Q: The target is the TrbG/VirB9 family P-type conjugative transfer protein from Xylella fastidiosa.

Target sequence: DYVVSGSARWKPVRVYNDGRKTIIEMPSKMQQSEAPALLVVHKDASLFKDDETQMVNYRVQDARYIVDTIFDKAILVSGVGSSQQKVTITRGN

Starting nanobody, numbered sequentially along its chain: EVQLVESGGGVVQPGGSLRLSCVASRISLGFTFVAWYRQTPGNQRDWLATIMLNNQIYYADSVKGRFTVSRDNAKNTVYLQMNSLRPEDTALYYCRDDIRDYWGQGTLVTVSS

In silico complex, binder last:
Amino acid sequence: DYVVSGSARWKPVRVYNDGRKTIIEMPSKMQQSEAPALLVVHKDASLFKDDETQMVNYRVQDARYIVDTIFDKAILVSGVGSSQQKVTITRGN
Amino acid sequence: EVQLVESGGGVVQPGGSLRLSCVASRISLGFTFVAWYRQTPGNQRDWLATIMLNNQIYYADSVKGRFTVSRDNAKNTVYLQMNSLRPEDTALYYCRDDIRDYWGQGTLVTVSS
């Protein structure tokens, strides 16, 4: 049960998990060379740090991101400068 | 609280060089996109360059060949090396964490003859 926010044309069409991995389904026409980067977001209150991002193991296959973990929040980012686009994925409940 | 702090600005003659530093507190710059922007009074901030997680670096056409970005994760620092400076490079220079939207306060660069 995921909420996807952002306005990018490559915005994920479906996000789900199987209890071990997360699948992010992207529009079928997304170019592989321009696939957004995926970063998982954590809060680390025990160290008085703000939100931390980290790389996770994932692969991109047939316009799907196959992520080797279940996350509460992640960010997809593509482009730079004024052409940058971001989409946030948040897990419900 | 997260802070990005730029330093290294100053006054330099045309054709000269400066190196700017962006140091972060309470976050790691090694796992994010770090970008440099500049701003003149009355104008929007102009994007200059971005270093990505995989250390790929993209530059705006106006600075390509003259400016170089590098990252030193041991010092939690990103640098902007500016060469062949021109009067139109005079601006307030900012670093930004492009993923989490943190901005520095800026460092002033003045290029004058």
């Amino acid at each position: 049960d995921y909420v996807v926010s952002g306005s990018a044309r490559w915005k994920p069409v479906r996000v789900y998990n199987d209890g071990r991995k997360t699948i992010i389904e992207m529009p079928s026409k997304m170019q592989q060379s321009e696939a957004p980067a995926l970063l998982v977001v954590h809060k680390d209150a025990s160290l008085f740090k703000d939100d931390e991002t980290q790389m996770v193991n994932y692969r991109v296959q047939d316009a799907r991101y196959i992520v080797d973990t279940i996350f509460d929040k992640a960010i997809l980012v593509s482009g730079v400068g004024s052409s940058q686009q971001k989409v946030t994925i948040t897990r419900g409940n | 609280e997260v802070q990005l702090v730029e330093s290294g600005g100053g006054v330099v003659q045309p054709g000269g060089s400066l190196r700017l530093s962006c140091v972060a507190s309470r976050i790691s710059l090694g796992f994010t996109f770090v970008a440099w922007y500049r701003q003149t009074p009355g104008n929007q901030r102009d994007w200059l360059a971005t270093i990505m997680l995989n250390n790929q670096i993209y530059y705006a056409d106006s600075v390509k060949g003259r400016f170089t970005v590098s990252r030193d994760n041991a010092k939690n620092t990103v640098y902007l090396q500016m060469n062949s400076l021109r009067p139109e490079d005079t601006a307030l220079y900012y670093c930004r964490d492009d993923i989490r939207d943190y901005w520095g306060q800026g460092t002033l660069v003045t290029v004058s003859s």

A: All structures and binding effects here are computed predictions, not laboratory measurements.

Q: The first design is Y58H+D98S+R100Y. In CDR2, Y58 rests on target V80. In CDR3, D98 makes a backbone hydrogen bond to target K86, while R100 forms a salt bridge with target E52 and touches its neighbours D51 and T53. Is this predicted to be a worse binder than the start?

A: Yes, it is predicted to bind worse and has no reliable pose. Losing a positive charge beside acidic residues may contribute, but the replacements cannot be separated.

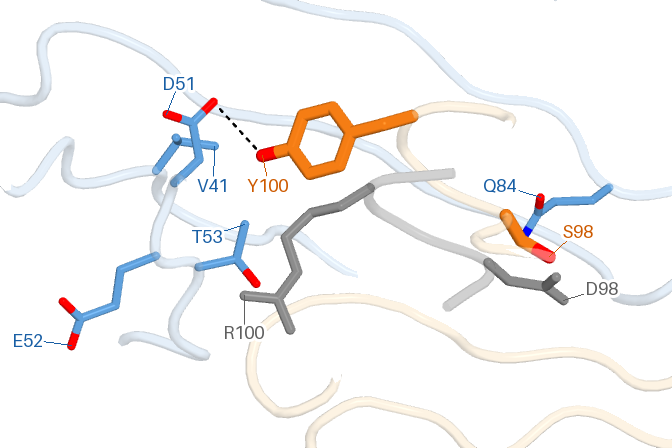
R100Y and D98S near target D51, E52, T53 and Q84, with old side chains gray, new ones orange and target residues blue. Dashes in these pictures mark polar contacts in a single prediction; the discussion ignores those that don't recur across predictions.

Q: R100K alone changes the arginine that pairs with target E52. Is it predicted to bind more tightly, and so worth synthesizing?

A: Likely yes: predicted binding improves, making this the best design so far. K100 keeps the hydrogen bond to target D51's backbone and pairs with target D50 instead, while binder F31 gains contact with target E52. The slimmer lysine may fit this acidic stretch more easily.

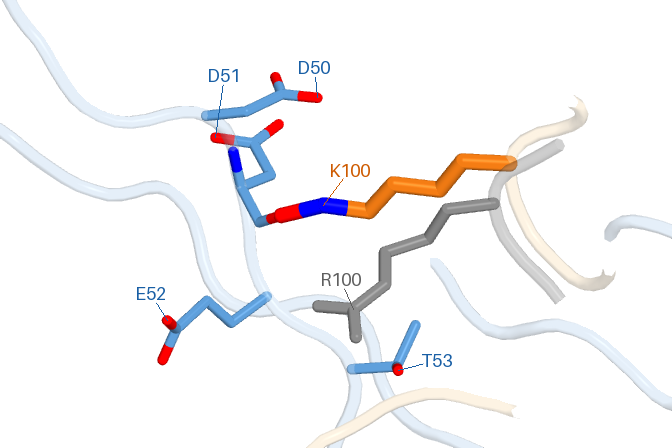
R100K beside target D50, D51, E52 and T53.

Q: Next, on that design, comes R26N+F31M+T50I. In CDR1, R26 contacts target F48 and D50, and F31 contacts target E52 and T53. In CDR2, T50 touches target V80. Better, worse or a tie?

A: Worse, by prediction, so none is kept. The complex cannot be modelled with confidence, leaving the cause unclear.

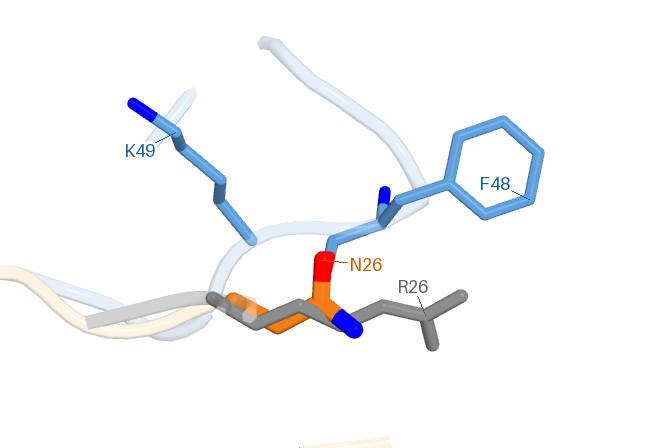
R26N near target F48 and K49.

Q: L53N replaces a CDR2 leucine lying against target L39 and M55. Which way does binding move?

A: Predicted binding goes down, so the leucine stays. N53 touches only target M55, and binder I99 also loses target L39. In this setting, the polar amide probably covers that hydrophobic patch less well.

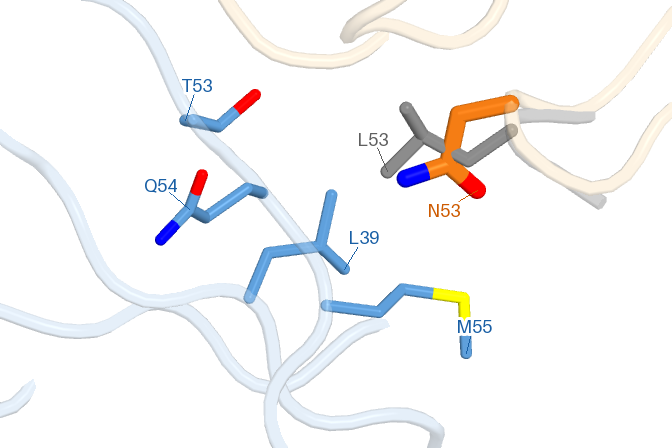
L53N among target L39, T53, Q54 and M55.

Q: L53P+I99L+D101H changes the same leucine and two CDR3 residues. I99 touches target L39 and V77 and bonds through its backbone to target K86, with which D101 forms a salt bridge. What happens to binding?

A: Predicted binding deteriorates sharply, and no convincing pose emerges. Proline could distort CDR2, and histidine gives up the charge facing target K86, though neither is tested alone.

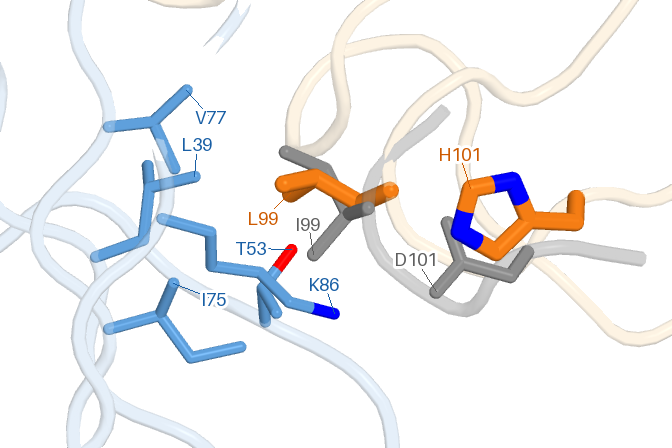
I99L and D101H near target L39, V77 and K86.

Q: How does Y58L, replacing the tyrosine on target V80, alter recognition?

A: Predicted recognition is about the same, and the replacement is not carried forward. L58 still meets target V80, suggesting that this contact needs no aromatic ring.

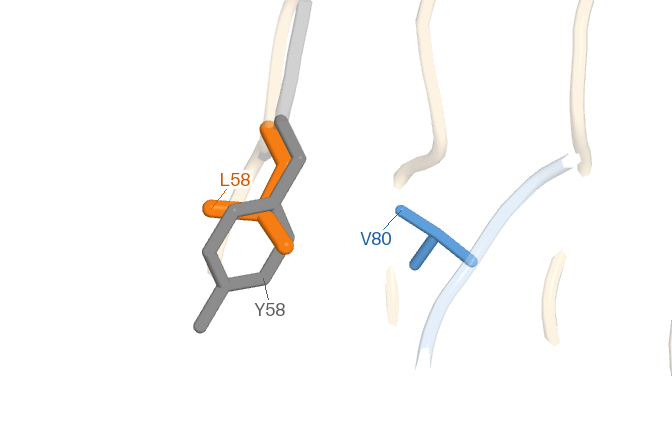
Y58L beside target V80.

Q: Consider I27T+G30R+Y58K. In CDR1, I27 touches target D50 and G30 has no stable partner; Y58 again lies on target V80. Is this worse than the best design so far?

A: No, it is predicted to bind better, and all three are kept. T27 and the backbone of binder S28 now hydrogen-bond to target E52. Binder F31 shifts from target E52 to Q54 and M55, while binder L53 loses target M55 and binder R26 loses its backbone bond to target D50. K58 still reaches target V80, and R30 finds no lasting partner. A hydroxyl plausibly suits the acidic stretch better than isoleucine, though its share of the gain is unknown.

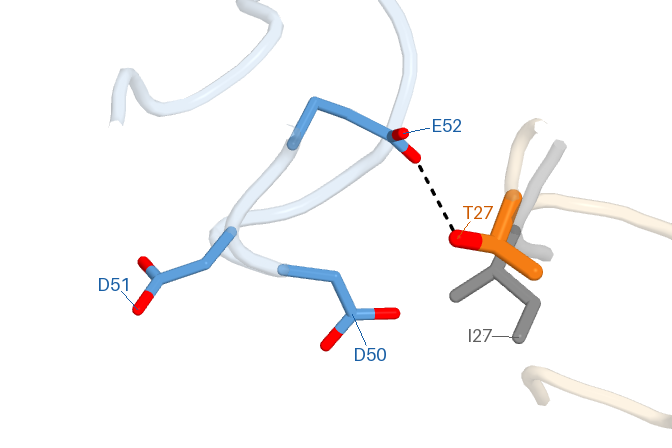
I27T beside target D50, D51 and E52.

Q: In T50A+L53K+Y102N, T50 touches target V80, L53 touches target L39, and CDR3's Y102 grazes target D50 and D51. Is it worth making, judging by its predicted affinity?

A: No, it is expected to bind far worse, and its placement is uncertain. Trimming one hydrophobic contact while putting a charge at another may be responsible.

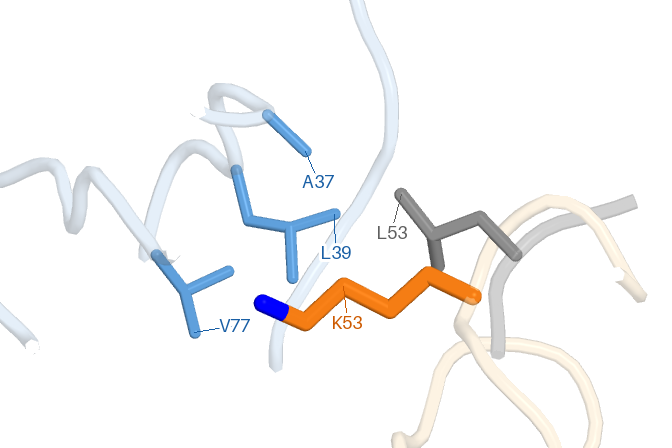
L53K near target A37, L39 and V77, with the variant laid onto the earlier design's pose.

Q: Take S28G+I99L+D101K. S28's backbone bonds to target E52, I99 nestles against target L39, I75 and V77, and D101 pairs with target K86. Better, worse or a tie?

A: Far worse in the prediction, with no dependable pose. D101K sets a positive charge opposite target K86, a plausible source of repulsion, though the other replacements may also matter.

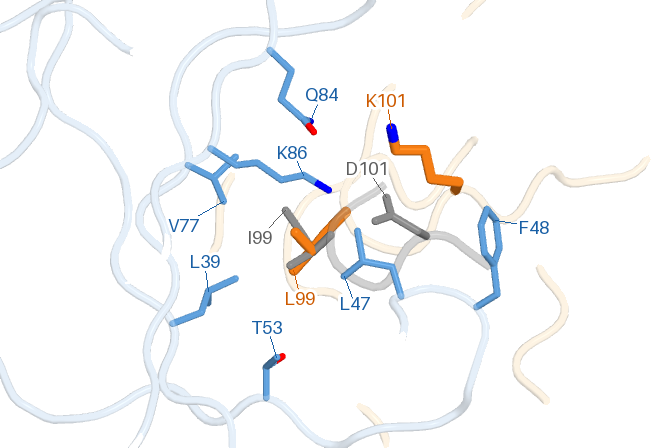
I99L and D101K near target L39, V77 and K86.

Q: I99T+K100R+Y102F lies wholly in CDR3. I99 covers that hydrophobic patch, K100 now pairs with target E52 and touches T53, and Y102 brushes target D50 and D51. Which way does binding go?

A: Steeply down, by prediction. T99 keeps target L39, I75 and the backbone bond to K86, but loses V77. R100 bonds to target D51's backbone without a salt bridge, and F102 only skims target D50. Reduced hydrophobic cover and the lost charge pair probably both count.

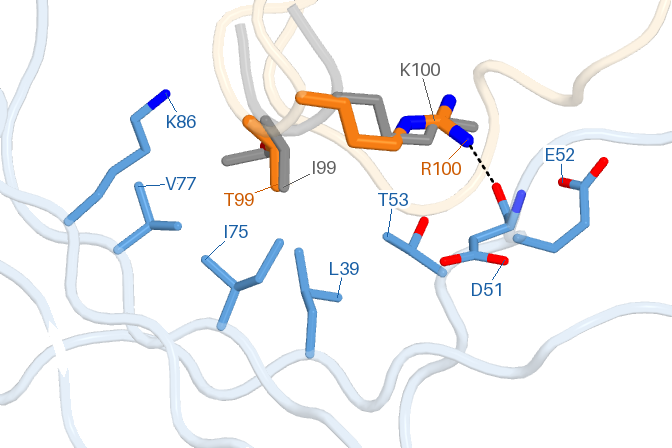
I99T and K100R among target L39, D51, E52, I75 and V77.

Q: What happens with M52F+D98L+K100F? CDR2's M52 lightly touches target V80, D98's backbone bonds to target K86, and K100 pairs with target E52.

A: Computed binding deteriorates greatly, and no trustworthy pose appears. Two charged CDR3 side chains become hydrophobic, which likely suits their polar surroundings poorly.

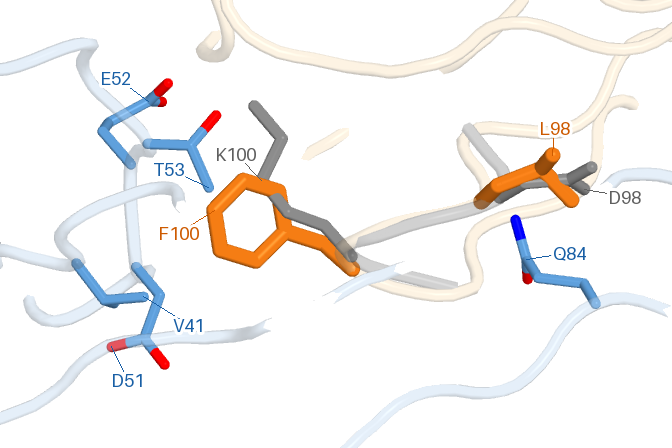
K100F and D98L near target D51, E52 and Q84, with the variant laid onto the earlier design's pose.

Q: F31 lies against target Q54 and M55, with a backbone hydrogen bond to target T53. How does F31V alone alter recognition?

A: Predicted recognition worsens greatly, and the binder has no well-defined placement. Valine is hydrophobic too, so the reach and broad face of the ring probably matter.

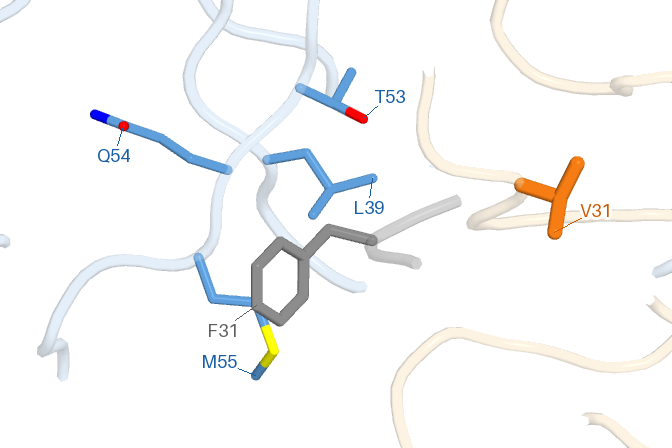
F31V near target T53, Q54 and M55, with the variant laid onto the earlier design's pose.

Q: D98G removes the side chain from a residue whose backbone bonds to target K86. Is this worse than the best design so far?

A: Yes, it is predicted to be much worse, without a credible pose. Glycine could make the same backbone bond, so that contact does not explain the loss. Aspartate may help hold CDR3 in shape.

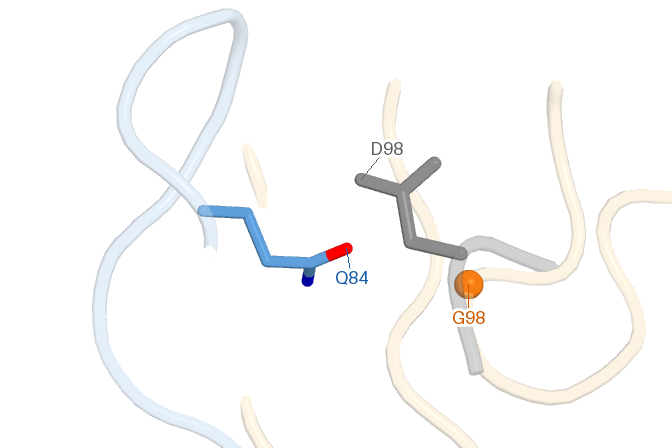
D98G near target Q84, with the variant laid onto the earlier design's pose.

Q: In S28N+Q56R+K100R, S28 and K100 both engage target E52, while CDR2's Q56 has no regular partner. Does its predicted affinity make it worth synthesizing?

A: No, it is predicted to bind far worse. Neither N28 nor R56 holds on to the target, and R100 bonds only to target D51's backbone. Binder F31 loses target Q54 and M55, although binder L53 regains M55. Letting go of target E52 is a likely cause.

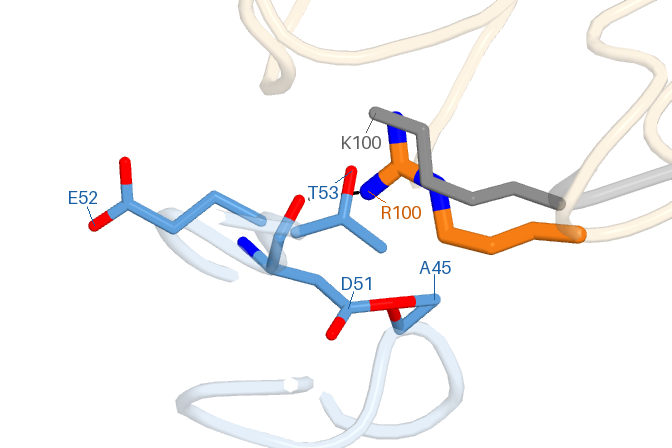
K100R beside target D51, E52 and T53.

Q: F33Y+M52Y+D98K changes CDR1's F33, which rests on target V77, M52 at the edge of target V80, and D98 beside target K86. Better, worse or a tie?

A: Predicted to be far worse, with the pose unresolved. Reversing the charge near target K86 could be costly, but the tyrosines' effects cannot be separated from it.

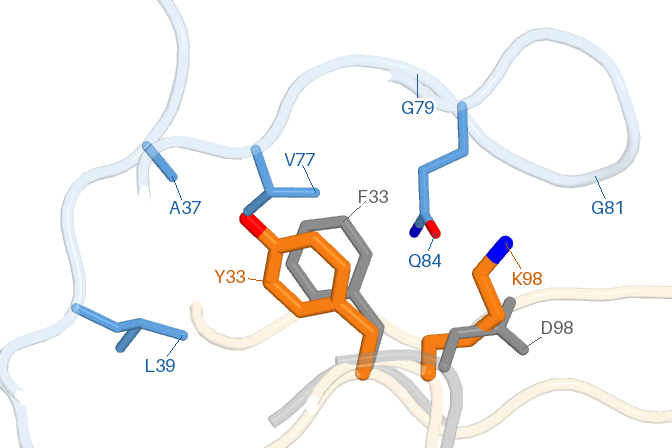
D98K and F33Y near target V77, G81 and Q84, with the variant laid onto the earlier design's pose.

Q: In R26K+F31V+K100H, R26 skims target L47, D50 and E52, F31 spans target T53 to M55, and K100 pairs with target E52. Which way does binding move?

A: Sharply down in the prediction. K26 reaches target F48 and binder L53 reaches target M55, but V31 keeps only its backbone bond to target T53. H100 makes no salt bridge, and binder T27 and S28 lose target E52 too. Given its effect alone, F31V probably contributes.

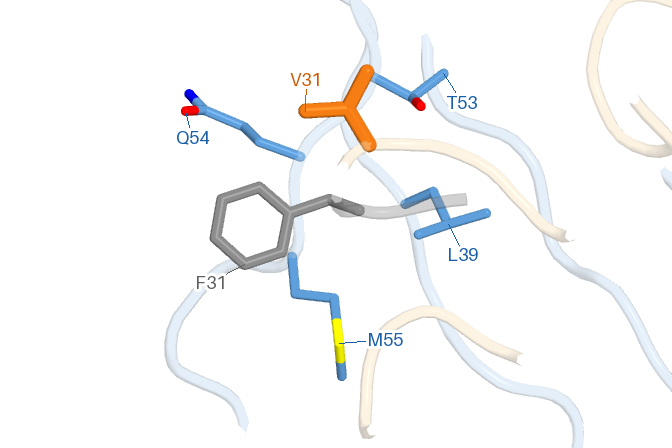
F31V near target T53, Q54 and M55.

Q: What happens with F33W+L53N+Q56K? F33 sits on target V77, L53 on target L39, and Q56 makes no consistent contact.

A: Binding is expected to improve, and this becomes the best design so far. W33 and N53 keep the same partners, and K56 stays free. Binder D98 gains a hydrogen bond to target Q84, and binder I99 picks up target T53 as K100 lets it go. The larger ring may fill the hydrophobic surface better, but no replacement can take sole credit. L53N was unfavourable alone in an earlier setting, so it may be context-dependent or simply outweighed.

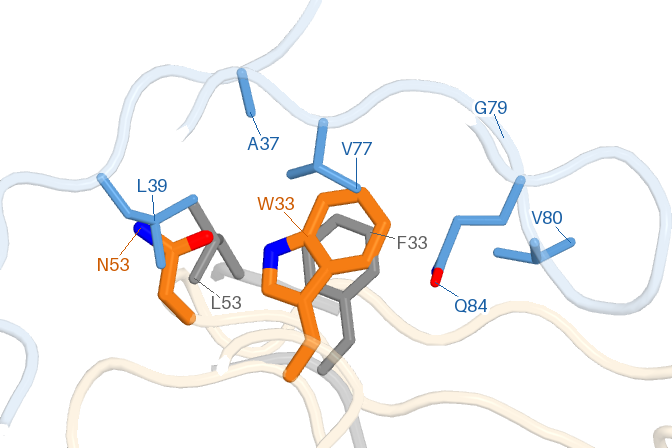
F33W and L53N near target A37, L39 and V77.

Q: In S28I+R96Y+D98E, S28's backbone bonds to target E52, CDR3's R96 sits near the like-charged target K86, and D98 bonds to target Q84 and K86. How does recognition change?

A: Predicted recognition worsens greatly. I28 only brushes target E52, Y96 has no settled partner, and E98 trades target Q84 for G81's backbone while keeping K86. Binder T27, N53 and I99 lose target E52, L39 and T53 respectively. Any relief from charge repulsion is apparently outweighed.

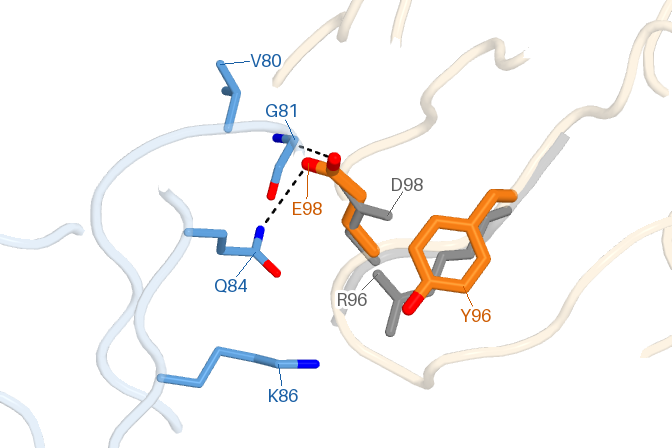
D98E and R96Y near target G81, Q84 and K86.

Q: Which design is best overall?

A: The one carrying I27T+G30R+F33W+L53N+Q56K+Y58K+R100K. It is predicted to bind far better than the start, with a confidently modelled interface.

Final sequence: EVQLVESGGGVVQPGGSLRLSCVASRTSLRFTWVAWYRQTPGNQRDWLATIMNNNKIKYADSVKGRFTVSRDNAKNTVYLQMNSLRPEDTALYYCRDDIKDYWGQGTLVTVSS

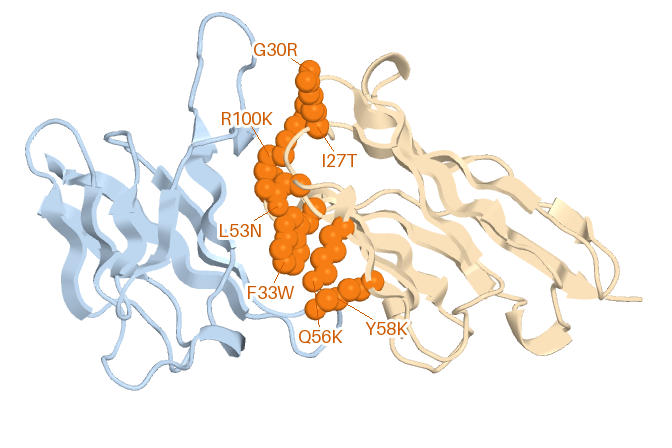
The final complex, with the target pale blue, the binder pale orange and side chains that differ from the start as orange spheres.

Q: What does this target want from a binder?

A: The predictions favor polar partners for the target's acidic D50 to E52 stretch: lysine rather than arginine at binder position 100, with T27 and the S28 backbone supplying hydrogen bonds. Around target Q84 and K86, they favor aspartates at binder positions 98 and 101.

The target's hydrophobic surface appears to want bulk: binder F31 against target Q54 and M55, binder W33 on target V77, and binder I99 across target L39, I75 and V77. Binder W47, T50 and K58 cover target V80, and position 58 tolerates varied side chains.

The predictions argue against shrinking binder F31 or putting glycine at 98, each very costly alone, and against L53N on its own. With less certainty, since the evidence comes from combined replacements, they also disfavor changing binder S28 or I99, removing the charge at 100, or placing lysine at 98 or 101, close to the target's own K86.